# A nanobody against a CatB-related O-acetyltransferase

An aspartate on a helix of this bacterial CatB-related O-acetyltransferase marked the site, an acidic side chain lying beside a run of leucines. The binder was a 113-residue nanobody, numbered here sequentially along its chain. All structures and outcomes were computed, and none was tested by experiment.

Target sequence: MQLVDLLFYKVDDWFSLYPFVEVITDAYIGKEDTVIGDGAWIGMRAMIMPGITIGEGAIIASGAVVTKNVAPYTIVAGNPAQLVKTRFAQQIIDDLLALQLYEWPTDKFTKLQAFICAADIDILVEQALKYDLEHE

Starting binder sequence: DVQLVESGGGLVQPGGSLRLSCAASESVFSNSIFAWYRQGPGEQRELVAVIRTSGRTKYADSVKGRFTISRDNAKNMVYLLMSNLRPEDTAVYYCNRPAGSPWGQGTQVTVSS

Backbone model:
Amino acid sequence: MQLVDLLFYKVDDWFSLYPFVEVITDAYIGKEDTVIGDGAWIGMRAMIMPGITIGEGAIIASGAVVTKNVAPYTIVAGNPAQLVKTRFAQQIIDDLLALQLYEWPTDKFTKLQAFICAADIDILVEQALKYDLEHE
Amino acid sequence: DVQLVESGGGLVQPGGSLRLSCAASESVFSNSIFAWYRQGPGEQRELVAVIRTSGRTKYADSVKGRFTISRDNAKNMVYLLMSNLRPEDTAVYYCNRPAGSPWGQGTQVTVSS
């Protein structure tokens, strides 16, 4: 099971793909805004300092203390949090960012979720482009 | 606010060549995937060529070996070099990206003897 499969493992449970930005946006108080990118996973009891950006699709391990910005589709852990690894090869990360998949209407995301879970970026890109032909 | 403008179309004889251009604003060009589409008379728009962020390309079977998609990041341009054109390549050609931009006016390519 690849990390791509883990990110999209719960394709029928969209909770894991959408909600963290809305849950966390009210957490910053009286300072620079902390921004949580779409699709980010925040582990239990993680602490994120004010003014931090958590990139799209990043994973913050449980108990981590995040003191620096976290790049998209990376895993960080510890206190202070350090890079553990990227979730995917950089070319795949670049294409995922270029798809802007979290900006898609819910309809598009739902219809293409099987391709998101297939862990084949080439097919996902093609199907996303073809979807736009049908839904101008 | 993403703007894509197609140009370079025209009238050409069968077997001829044209290079289409797609100008993109700087704000969308970095880390983008681009595609060329075409719509023939009375037909639905179809995907013709794709260029990935890495520079990898893929083509519809009908144009493979004759068309080449490329990009120039410094100029914020995407190109479609069309060679050995056939009457069935007659269409309005459009560029777009997967995040979706409003379709431009396109650029007409007409291949006739």
């Amino acid at each position: 099971m690849q990390l791509v499969d883990l990110l999209f493992y719960k394709v029928d449970d969209w909770f894991s793909l959408y909600p963290f930005v809305e849950v966390i946006t009210d957490a910053y108080i009286g300072k620079e805004d902390t921004v949580i990118g779409d699709g980010a996973w925040i582990g239990m009891r993680a602490m994120i300092m004010p003014g931090i950006t958590i990139g799209e699709g990043a994973i913050i391990a449980s108990g981590a203390v995040v003191t620096k910005n976290v790049a998209p589709y990376t895993i960080v852990a510890g206190n202070p949090a350090q890079l553990v690894k990227t979730r995917f090869a950089q070319q795949i990360i670049d294409d995922l960012l270029a798809l802007q998949l979290y900006e898609w209407p819910t309809d598009k995301f739902t219809k293409l979720q099987a391709f998101i879970c297939a862990a084949d970026i080439d097919i996902l890109v093609e199907q996303a482009l073809k979807y736009d032909l049908e839904h101008e | 606010d993403v703007q894509l403008v197609e140009s370079g179309g025209g009238l050409v004889q069968p077997g001829g060549s044209l290079r289409l251009s797609c100008a993109a604003s700087e704000s969308v060009f970095s880390n983008s995937i681009f595609a060329w589409y075409r719509q023939g008379p009375g037909e639905q728009r179809e995907l013709v060529a794709v260029i990935r962020t890495s520079g990898r390309t893929k083509y519809a079977d009908s144009v493979k070996g004759r068309f080449t998609i490329s990009r120039d990041n410094a100029k914020n341009m995407v190109y479609l070099l069309m060679s050995n054109l056939r009457p069935e390549d007659t269409a309005v050609y459009y560029c777009n990206r997967p995040a979706g931009s409003p379709w431009g006016q396109g650029t007409q390519v007409t291949v006739s003897s």

That aspartate, target D95, initially met binder I33 of CDR1 and R52 and T53 of CDR2. The binder's framework covered target L129 and L133, while CDR3 lay against target L99 and Q100. Each mutant was compared with the parent sequence, the best design up to that point.

## R97->G

R97->G, in CDR3, rendered the binder neither more nor less potent in the prediction. The arginine had only grazed target Q100, L129 and D132, and glycine still brushed L129. Binder Y37 and P98 lost hydrogen bonds to the target at no evident cost. The long side chain seemed dispensable, but the parent stood.

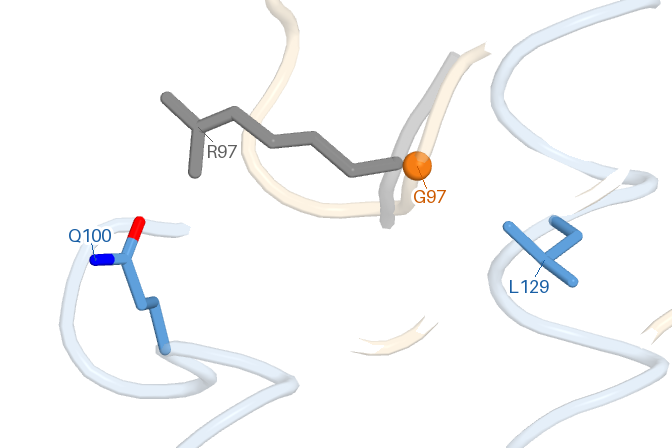
R97->G is shown near target Q100 and L129, with the old side chain gray, the new orange and target residues blue. Only one of the repeated predictions is pictured each time, with dashes for its possible hydrogen bonds; only those that persist from model to model count as bonds in the text.

## I33->T and G100->I

With I33->T in CDR1 and G100->I in CDR3, predicted binding came out far weaker than for the parent. Binder I33 had rested on target D95, A98, L99 and V125, while G100 had skimmed target D132. The mutant could not be placed reliably and was dropped. Threonine may have been too small and polar for this largely nonpolar patch, or isoleucine too bulky at position 100.

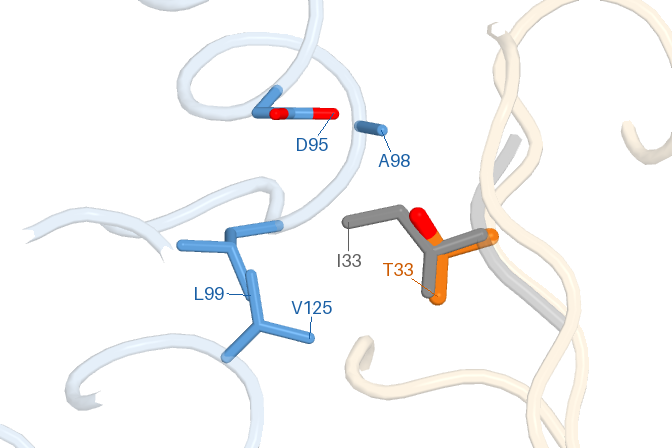
I33->T is shown with target D95, A98, L99 and V125.

## I33->V and R52->K

The model estimated that I33->V with R52->K greatly diminished binding. Binder R52 had formed salt bridges with target D95 and D122, but the mutant had no dependable pose to compare and was discarded. Both swaps were conservative, so suspicion fell on shape: valine lacks one carbon of isoleucine, and lysine lacks arginine's forked tip.

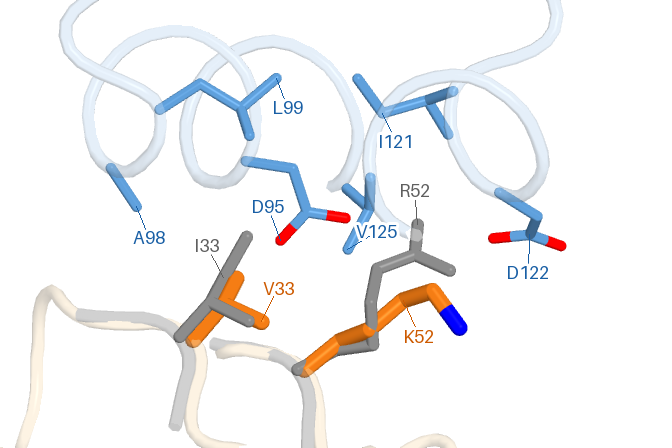
R52->K and I33->V are shown with target D95, A98, L99, D122 and V125.

## S54->A and K58->G

The computed effect of S54->A and K58->G, both in CDR2, was essentially null. Serine had touched target Q91 and lysine had paired with target E126, whereas neither replacement kept a lasting contact. That salt bridge apparently contributed little, as is common for exposed ion pairs. The parent was retained.

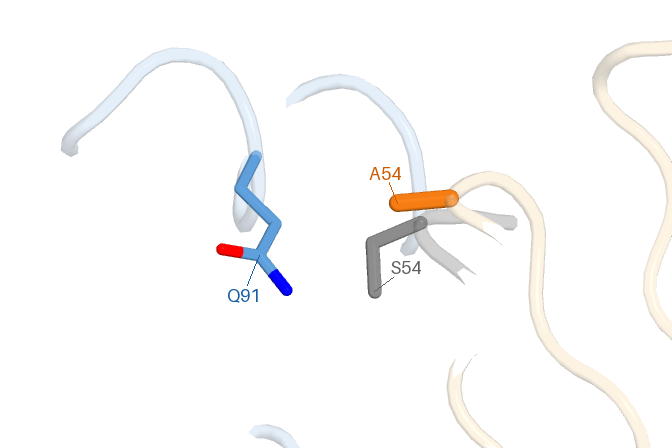
S54->A is shown beside target Q91.

## A99->V

With A99->V in CDR3, the binder was predicted to hold the target more firmly. Valine lay against target Q100 as alanine had, while binder P98 gained contact with target A128 and binder S54 left target Q91. The branched side chain may have seated the loop more snugly. This mutant became the parent sequence.

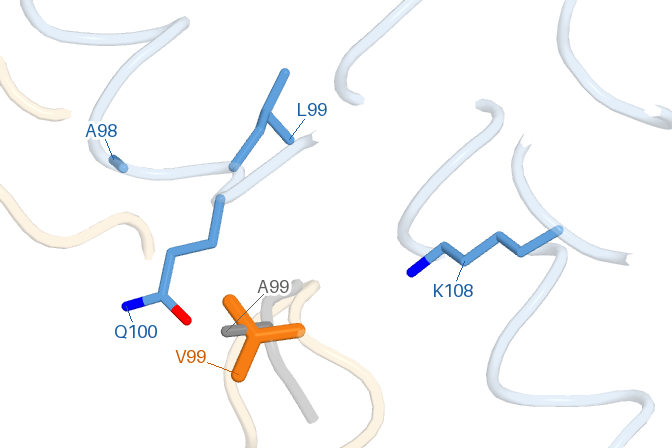
A99->V is shown with target A98, L99, Q100 and K108.

## I33->V, R52->I and T53->Y

For the mutant with I33->V, R52->I and T53->Y, predicted affinity declined sharply. Valine gained a backbone hydrogen bond to target A98 but no longer reached D95 or V125. Isoleucine touched those residues without arginine's salt bridges. Tyrosine merely grazed target A98, giving up threonine's contact with target D94 and its hydrogen bonds to D95. Lost fit along this helix was a plausible cause, and the mutant was set aside.

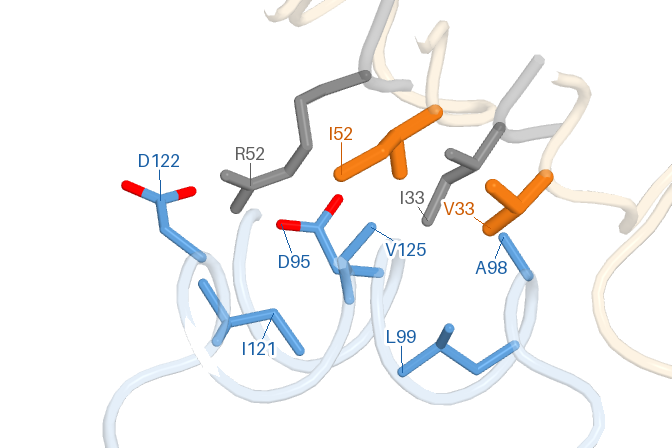
I33->V and R52->I are shown with target D95, A98, L99, D122 and V125.

## R52->Q, T53->N and G100->A

R52->Q, T53->N and G100->A together rendered the modelled binder less potent. Glutamine replaced the salt bridges to target D95 and D122 with hydrogen bonds. Asparagine kept the backbone bond to D95 but lost threonine's side-chain bond and its packing on target D94. Alanine at binder position 100 made no persistent contact. The blame could not be apportioned, and the parent stayed.

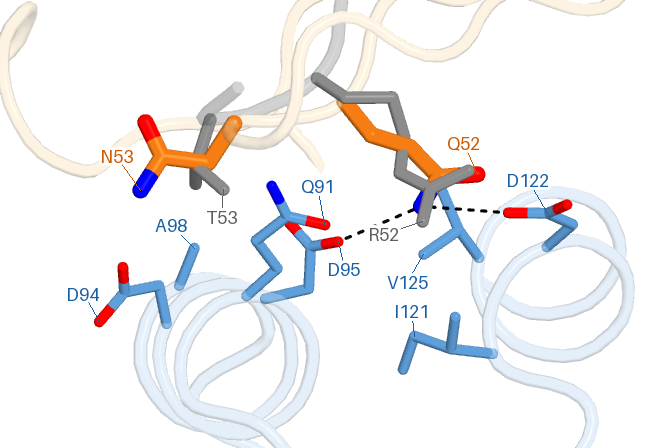
R52->Q and T53->N are shown with target D94, D95, D122 and V125.

## R52->K, T53->I and K58->N

With R52->K, T53->I and K58->N, computed binding came out about equal to that of the parent, which was kept. Lysine bridged only to target D122, and asparagine gave up the pairing with target E126. Isoleucine preserved the packing on target D94 and the backbone bond to D95, suggesting that threonine's hydroxyl was expendable. The tolerance of lysine here also pointed toward I33->V as the trouble in their earlier pairing.

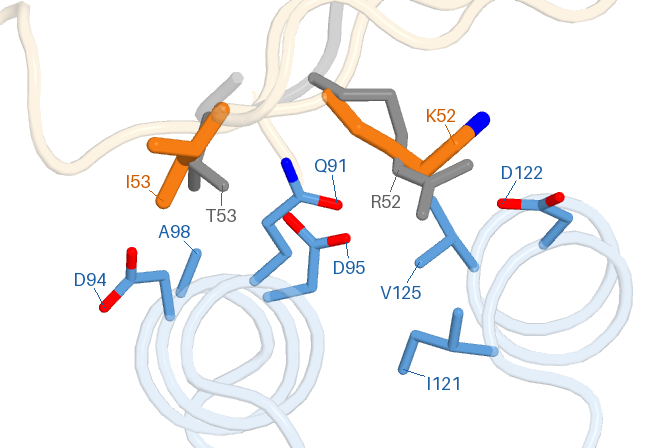
R52->K and T53->I are shown with target D94, D95, D122 and V125.

## A35->K, R52->W and R56->H

The model estimated that A35->K in CDR1, with R52->W and R56->H in CDR2, severely diminished binding. Binder A35 had sat against target L129, and both arginines had paired with target D122. No credible complex emerged, and the swaps were abandoned. A charge forced against leucine, an oversized ring or the loss of both arginines could each have contributed.

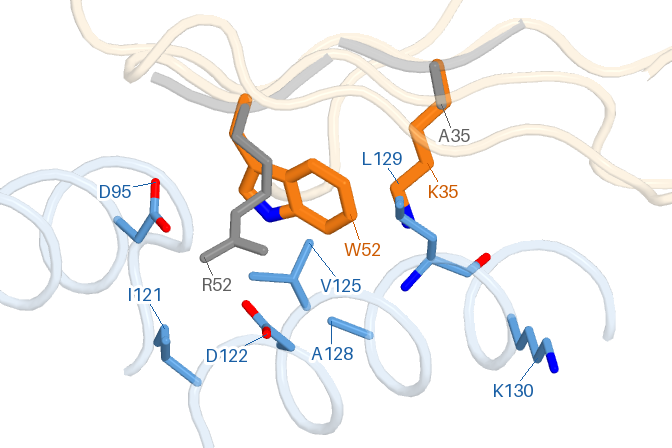
R52->W and A35->K, laid onto the parent's pose, are shown with target D95, D122, V125 and L129.

## R52->F and P98->A

The predicted effect of R52->F, with P98->A in CDR3, was favorable. Phenylalanine lay across target D95, D122 and V125, and binder R56, already paired with D122, took over the salt bridge to D95. Alanine only brushed the target, surrendering proline's packing on L99, A128 and L129 and its backbone bond to K108. The neighboring arginine probably made the lost charge affordable, though neither swap could be credited alone. Both entered the parent sequence.

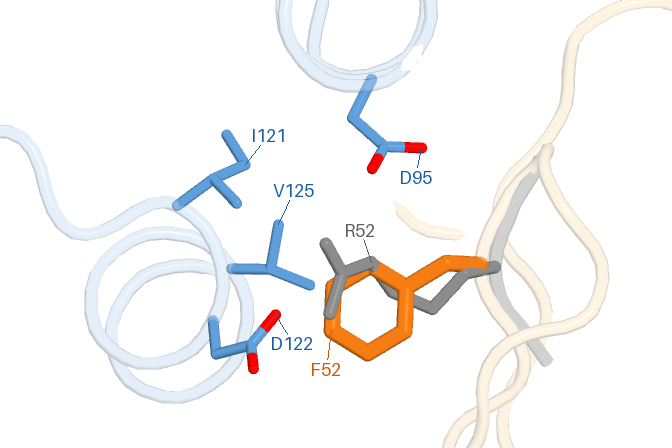
R52->F is shown with target D95, I121, D122 and V125.

## S32->G, V50->G and T53->A

With S32->G in CDR1 and V50->G and T53->A in CDR2, the binder was expected to hold the target far less firmly. Position 32 still skimmed target A98, and alanine retained the contact with target D94 and the backbone bond to D95, though not the side-chain bond. Glycine at binder position 50 lost valine's hold on target L129. That cavity was a likely culprit, perhaps compounded by the flexibility of the new glycines. The parent was unchanged.

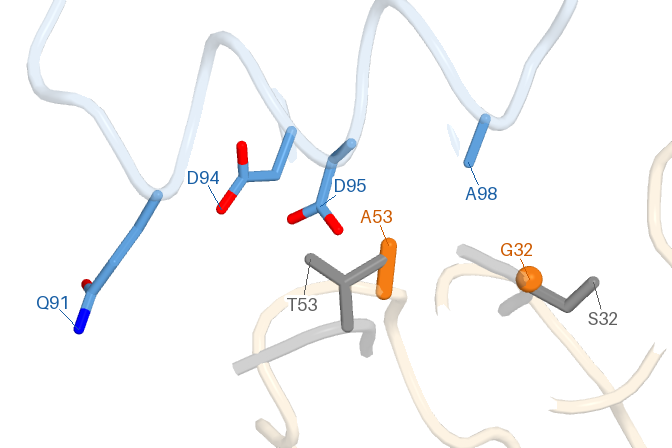
T53->A and S32->G are shown with target Q91, D94, D95 and A98.

## T53->V, S54->Q and K58->N

For the CDR2 mutant with T53->V, S54->Q and K58->N, predicted affinity improved. Valine, shaped like threonine, kept the packing on target D94 and the backbone bond to D95. Glutamine reached farther than serine, settling against target Q91 and hydrogen bonding to D94. Position 58 grazed target D122 before and after. The longer reach was the most visible gain, although it was not tested alone. All three swaps were carried forward.

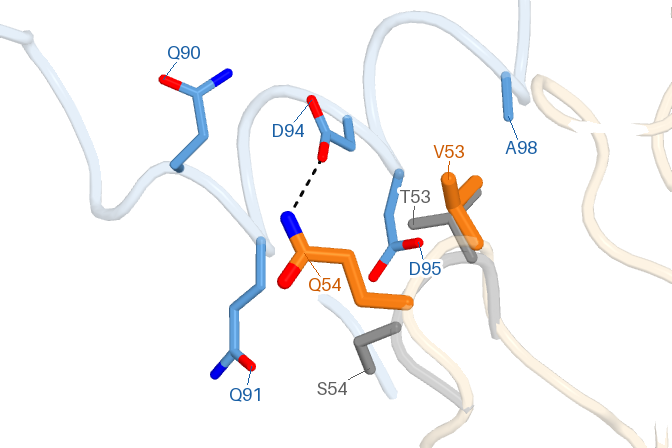
T53->V and S54->Q are shown with target Q90, Q91, D94, D95 and A98.

## F34->I and R56->K

F34->I in CDR1, with R56->K, left predicted potency about the same. Neither residue at position 34 engaged the target steadily. Lysine kept arginine's salt bridge to target D122 but not to D95, so the former may have sufficed. The parent remained.

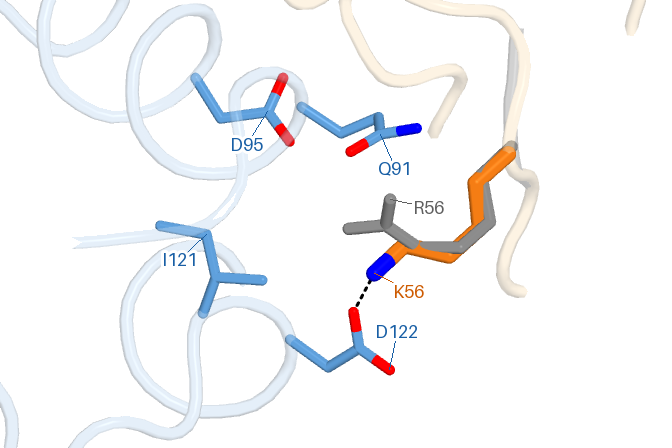
R56->K is shown with target Q91, D95, I121 and D122.

## F52->A

With F52->A, modelled binding came out level with the parent, which was again retained. The ring had covered target D95, D122 and V125, whereas alanine scarcely reached D95. Binder N58 moved against target D122, perhaps compensating. Despite its contacts, the ring was apparently not essential.

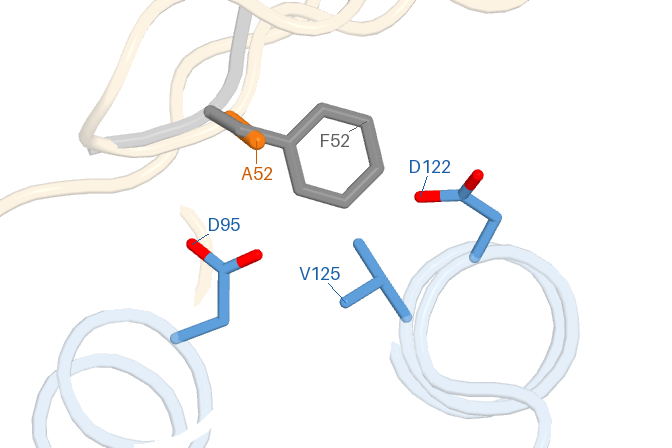
F52->A is shown with target D95, D122 and V125.

## S30->K, S32->D and R56->K

The model estimated that S30->K and S32->D in CDR1, with R56->K, barely changed binding. Position 30 stayed clear of the target, position 32 still skimmed target A98, and K56 again paired only with target D122. The new CDR1 charges probably faced solvent. None of these swaps was adopted.

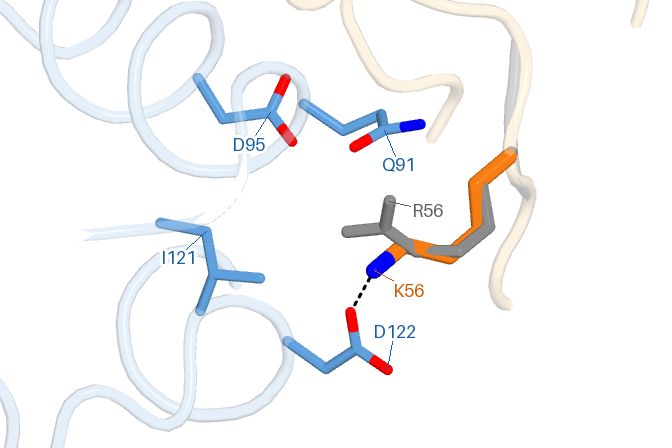
R56->K is shown again with target Q91, D95, I121 and D122.

## What the target wanted

The best design carried R52->F, T53->V, S54->Q, K58->N, P98->A and A99->V. It was predicted to bind far better than the starting nanobody, with a confidently modelled interface.

Final binder sequence: DVQLVESGGGLVQPGGSLRLSCAASESVFSNSIFAWYRQGPGEQRELVAVIFVQGRTNYADSVKGRFTISRDNAKNMVYLLMSNLRPEDTAVYYCNRAVGSPWGQGTQVTVSS

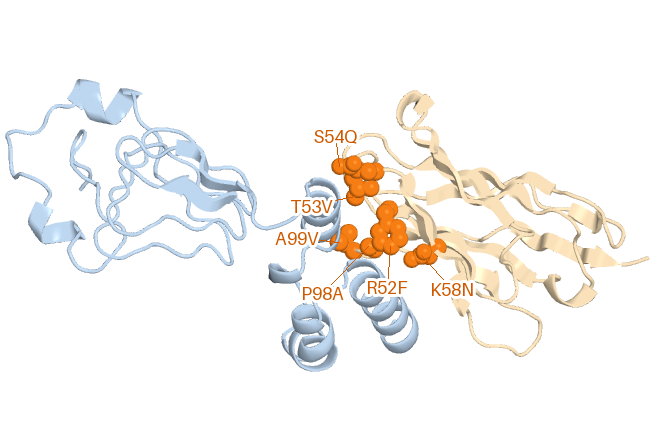
The final complex is shown with the target pale blue, the binder pale orange and the changed side chains as orange spheres.

The predictions favored nonpolar cover for the target's hydrophobic residues. Binder I33 lay on target A98 and V125, binder L47 and V50 on L129, and binder Y37, R45 and W103 on L133. Binder V99, against target L99 and Q100, was the only gain traced to a single swap.

At the acidic end, they favored arginine or lysine at binder position 56, facing target D122. A branched residue such as valine suited position 53, with its backbone bonded to target D95, and glutamine at position 54 reached target Q91 and D94. Position 52 could do without charge or bulk while R56 was present, and position 58 needed no salt bridge.

The changes to avoid were shrinking binder I33, stripping V50, putting a charge at position 35 and placing tyrosine at position 53. Each accompanied a large predicted loss, though always alongside other swaps.